The target is an HTH LytTR-type domain-containing protein from the Terrabacteria group.

Target sequence: MDIQIIEHIKETLSVVIQCNKIDDEVMRLKSHIESFDNKLYAQKDGTQFWVNLSEVLYFESVDNHTFLYTQEDVMEIKQRLYELEEILSDKDFVRISKSLIVNINKIRSLKPELNRTILVTLCNGELLYISRKYVPFVRKLLSI

Starting minibinder, the first parent: ETPAERRAIQLRALLLQALRKALGSGDPEAGLEQVYERMAPRFSAESTRLSEAILERSPLRPRLREAAADFLRRARGRN

All structures and binding outcomes here are predictions, with no experimental measurements behind them.

## Mutant 1: R57->Y

Binder R57, in helix 3, lies against target D63 and forms a salt bridge with it. R57->Y is expected to lower affinity for the target. The mutant cannot be placed reliably, so it is unclear whether the lost charge or the added ring is responsible. The parent stays.

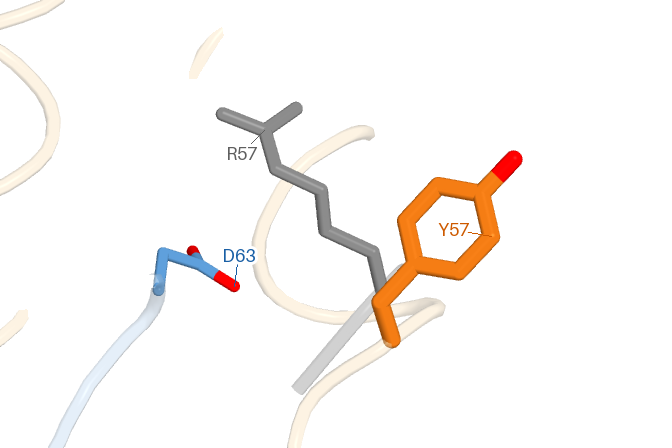
R57->Y beside target D63, with the old side chain gray, the new one orange and the target blue. The close-ups each come from a single predicted structure, whose polar contacts are dashed; the text follows the consensus of the predictions, so the two can differ.

## Mutant 2: R57->P

R57->P removes the same salt bridge to target D63. Our model estimates that binding hardly changes. Proline makes no lasting contact with the target, which suggests that the bridge is dispensable and that tyrosine brings a penalty of its own. The parent keeps R57.

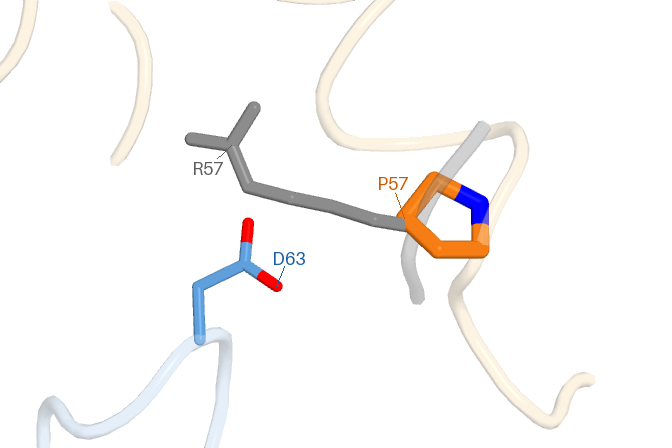
R57->P, shown with target D63.

## Mutant 3: A13->I

Binder A13, in helix 1, rests against target F67. For this binder, A13->I is predicted to hinder binding severely and is dropped. No dependable complex emerges. Alanine's methyl group lets a helix approach a strand closely, and branched isoleucine probably needs more room than this site offers.

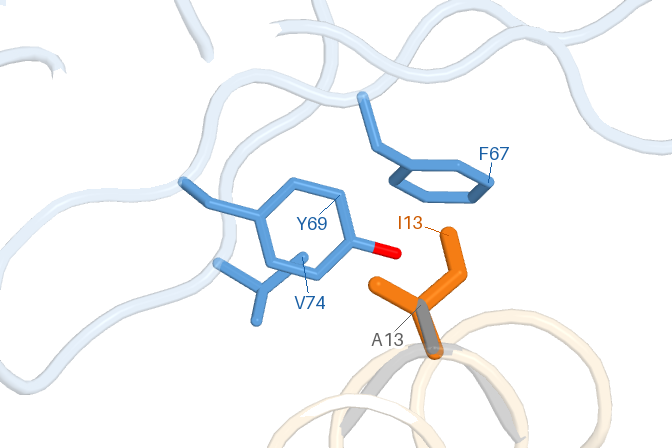
A13->I laid onto the parent's pose, with target F67, Y69 and V74.

## Mutant 4: Q17->E

Binder Q17, in helix 1, touches target Y69, V74 and E126, and hydrogen-bonds to E126 and the T70 backbone. Q17->E is expected to lower affinity sharply, and its binding geometry is uncertain. Glutamate has nearly the same shape but lacks the amide's hydrogen-bond donor, and its charge likely repels E126. Q17 stays.

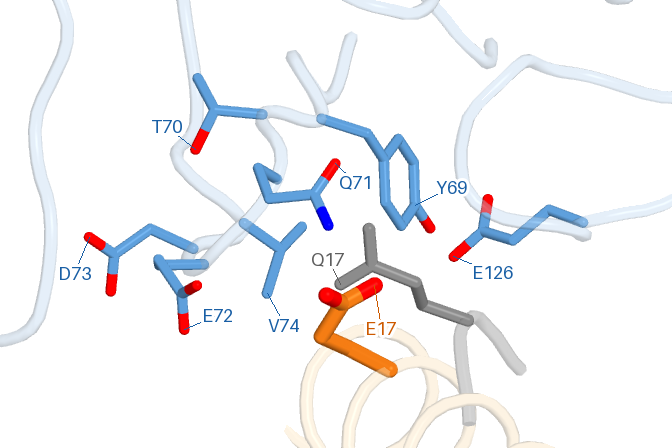
Q17->E among target residues including Y69, T70, V74 and E126.

## Mutant 5: L14->F

Binder L14, in helix 1, contacts target V74. Our model estimates that L14->F leaves binding much as it is. The ring keeps that contact and also reaches target D73, but the extra hydrophobic bulk apparently earns nothing. The parent is unchanged.

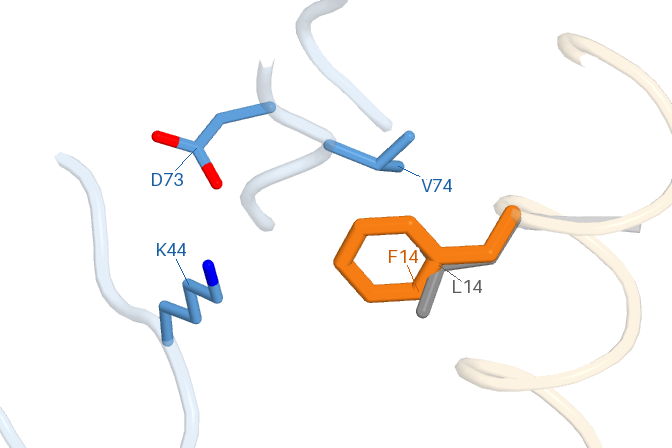
L14->F near target K44, D73 and V74.

## Mutant 6: R20->H

Binder R20, in helix 1, forms a salt bridge with target E60 and a hydrogen bond with Y58. It also lies along target E126 and L128, and its backbone hydrogen-bonds to that of L127. R20->H greatly hinders predicted binding and is set aside. The mutant has no well-defined placement. Histidine, shorter and mostly neutral, probably cannot replace arginine's reach and charge.

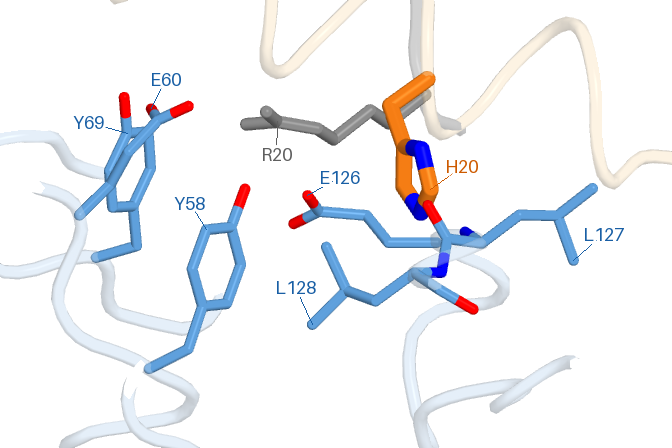
R20->H laid onto the parent's pose, with target Y58, E60, Y69 and E126 to L128.

## Mutant 7: A18->G

Binder A18, in helix 1, has no persistent partner on the target. A18->G is expected to leave affinity essentially intact. Glycine has no partner either, and a salt bridge that appears between binder R6 and target E76 brings no evident net gain. The position seems peripheral, and A18 is retained.

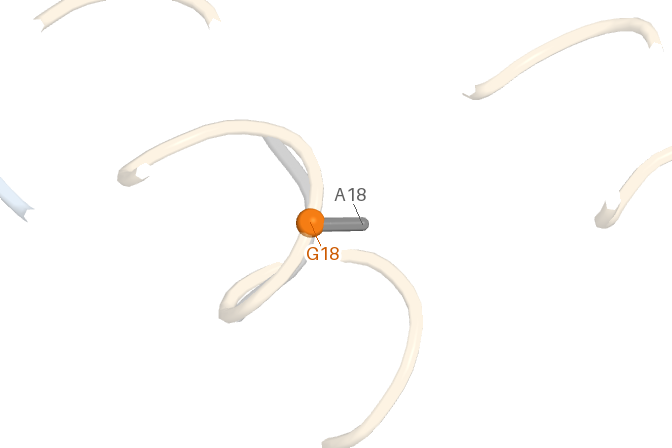
A18->G, with no target residue near enough to be drawn.

## Mutant 8: A13->W

A13->W puts the largest side chain where the binder's alanine meets target F67. Our model estimates that it diminishes binding drastically, and no trustworthy arrangement is found. Aromatic rings can stack, but only given space. As with isoleucine, crowding is the likely cause, and A13 stays.

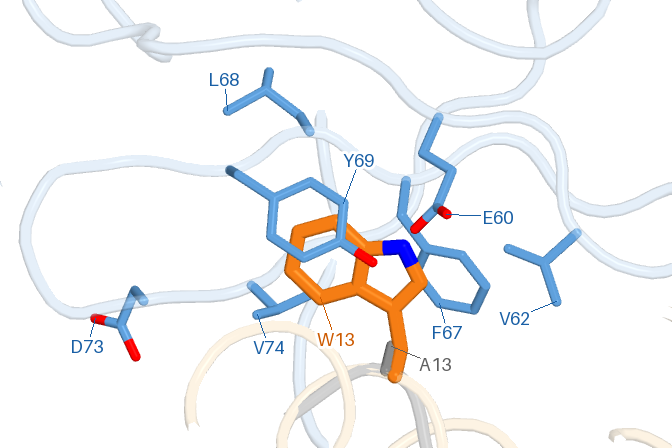
A13->W superimposed on the parent's pose, with target residues including V62, F67, Y69 and V74.

## Mutant 9: R20->Y

R20->Y replaces the binder arginine that links target Y58 and E60. For this binder, the change is predicted to hinder binding strongly and is discarded. Its contacts cannot be assigned with confidence. Tyrosine can hydrogen-bond, but like histidine it presumably makes a poor substitute for a long, flexible cation beside E60.

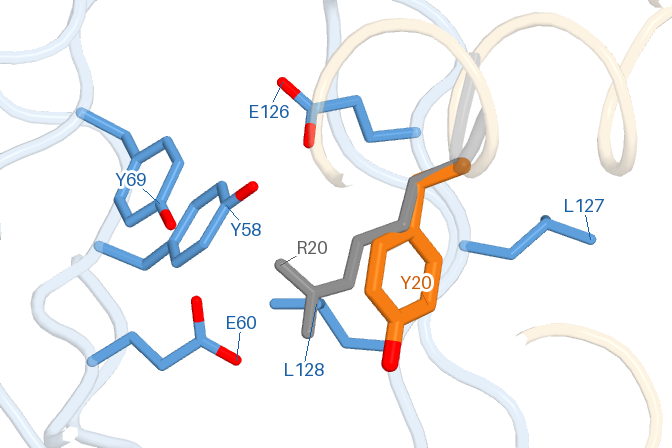
R20->Y superimposed on the parent's pose, with target Y58, E60, Y69 and E126 to L128.

## Mutant 10: Q10->S

Binder Q10, in helix 1, only grazes target K44 and F67. Q10->S is expected to leave affinity about the same. Serine still brushes F67, and the longer side chain seems to contribute little in this parent. The change is not adopted.

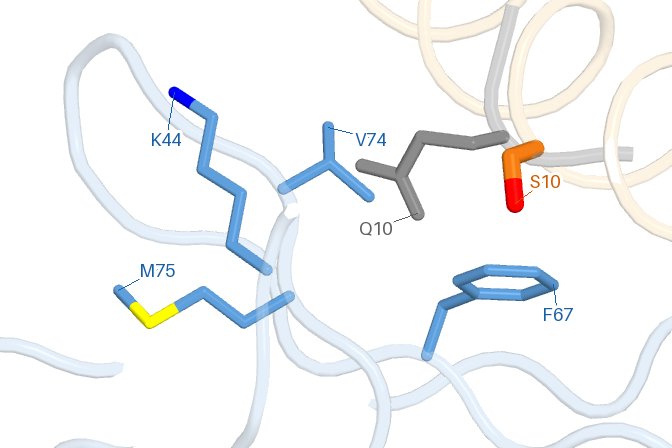
Q10->S with target K44, F67, V74 and M75.

## Mutant 11: L14->E

L14->E introduces a charge where the binder's leucine touches target V74. Our model estimates that it boosts binding greatly, and this mutant becomes the parent. Glutamate touches the same valine, so the contacts do not explain the gain. A polar tip may suit the site better than a hydrophobic one, or nearby target K44 may attract it, although no salt bridge is seen.

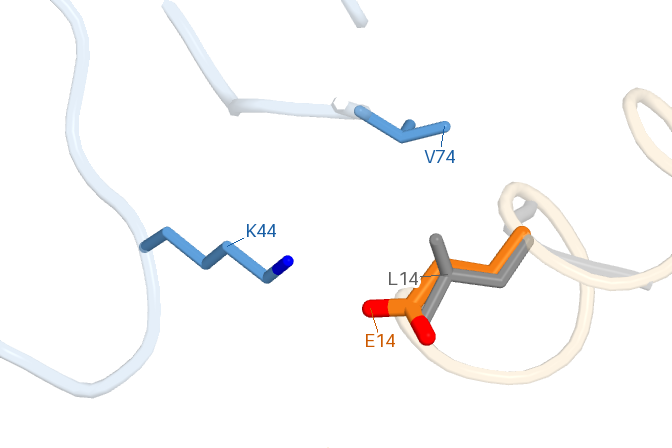
L14->E beside target K44 and V74.

## Mutant 12: R61->A

Binder R61, in a loop, leans on target Y129. For this binder, R61->A helps predicted binding and joins E14 in the new parent. Alanine preserves the contact with Y129, and no new interaction accounts for the improvement. Perhaps a methyl group suffices against the ring and avoids the cost of confining a long, charged chain.

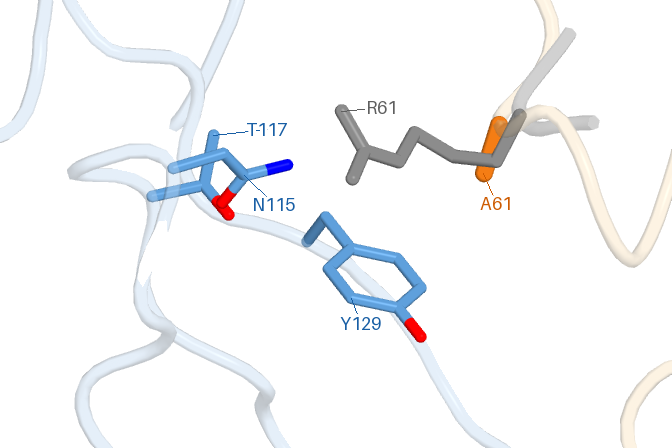
R61->A with target N115, T117 and Y129.

## Mutant 13: L23->Q

Binder L23, in helix 1, makes only glancing contact with target L127. L23->Q is expected to have little effect on affinity. Glutamine's contact is just as light, so hydrophobicity probably matters little here. The parent keeps L23.

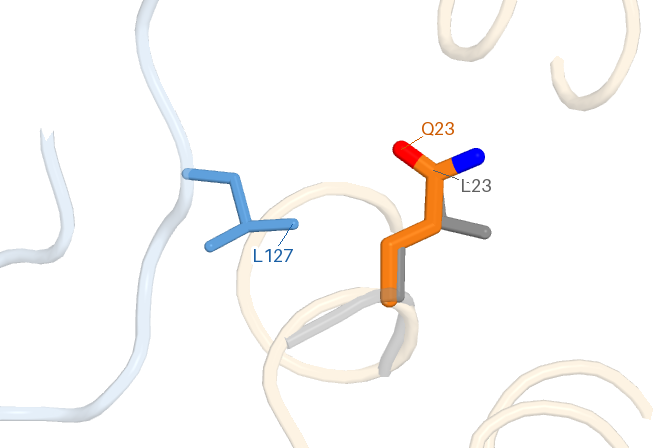
L23->Q near target L127.

## Mutant 14: R12->F

Binder R12, in helix 1, sits against target V62. Our model estimates that R12->F boosts binding by a large margin, and it is carried forward with E14 and A61. Phenylalanine also meets V62, and a nonpolar ring plausibly suits valine better than a charged side chain does. Elsewhere, binder I9 gains contact with target D63, and the binder's A13 backbone hydrogen-bonds to target Y69, suggesting a snugger helix. Binder E1 now lies near the like charge of D63, a possible cost.

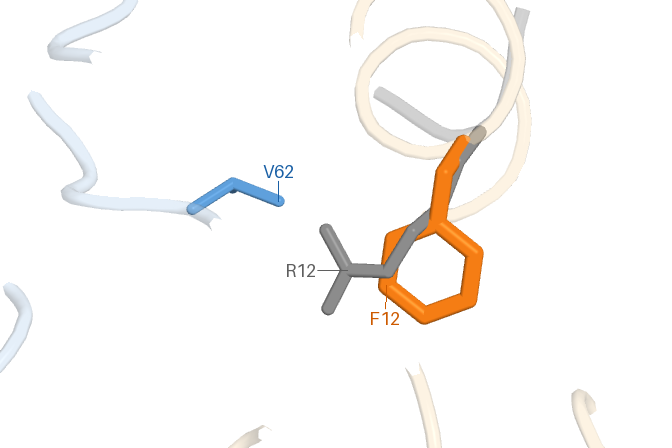
R12->F beside target V62.

## Mutant 15: R57->Q

In the current parent, binder R57 still forms its salt bridge with target D63. R57->Q is roughly binding-neutral in the prediction and is not kept. Glutamine only skims D63, which supports the inference from proline that this ion pair adds little.

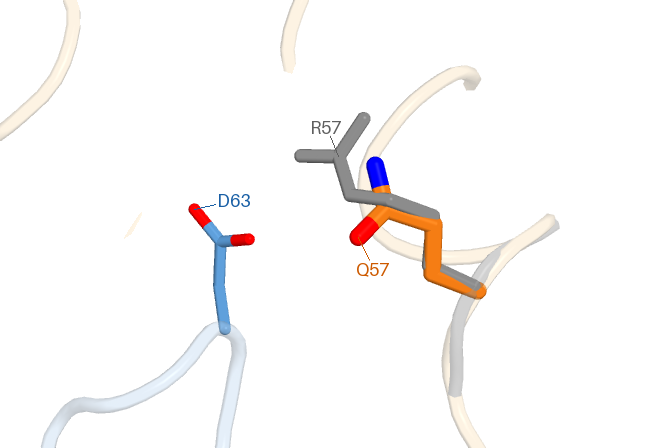
R57->Q, shown with target D63.

## Mutant 16: E14->K

E14->K reverses the charge of the binder residue lying against target V74. It is expected to leave affinity largely intact, and the parent keeps E14. Lysine maintains the V74 contact. Binder Q10 settles against target F67 and loses a hydrogen bond to the V74 backbone, while binder E1 is no longer close to target D63. These shifts may offset one another, but the similar outcome with either charge argues against attraction to target K44 as the source of glutamate's advantage. Polarity is the likelier explanation.

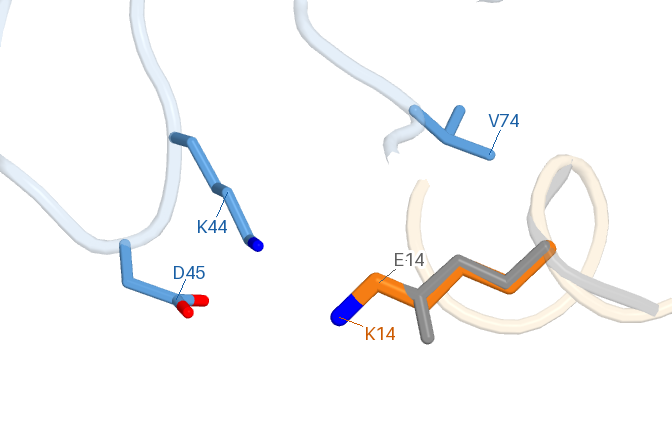
E14->K with target K44, D45 and V74.

## The resulting design

The best design overall carries R12->F + L14->E + R61->A and is predicted to bind far better than the start, with a confidently modelled interface.

Final sequence: ETPAERRAIQLFAELLQALRKALGSGDPEAGLEQVYERMAPRFSAESTRLSEAILERSPLAPRLREAAADFLRRARGRN

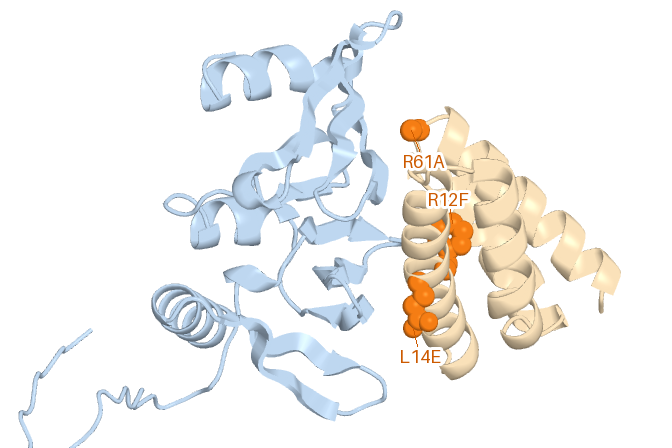
The whole final complex, with the target pale blue, the binder pale orange and the side chains that differ from the start as orange spheres.

## What the target wants from a binder

The predictions favor a helix laid closely across the target's strands, with binder A13, Q17 and R20 as the most sensitive positions tested. Position 13 appears to need a small side chain against target F67. Position 17 suits a neutral amide that hydrogen-bonds to target E126 and the T70 backbone, and position 20 suits arginine reaching target Y58 and E60. Bulk at 13, an acid at 17 and aromatic rings at 20 are the changes to avoid.

Around these, the predictions favor phenylalanine over arginine at binder position 12, facing target V62, and alanine over arginine at 61, facing target Y129. At 14, beside target V74, either glutamate or lysine is preferable to the hydrophobic residues tried. Binder E1, I9, K21 and I54 also contact the target in the final model, but their preferences are untested. Binder positions 10, 18 and 23 each tolerate the one change tried, and 57 can give up its salt bridge with little predicted effect, although tyrosine there is disfavored.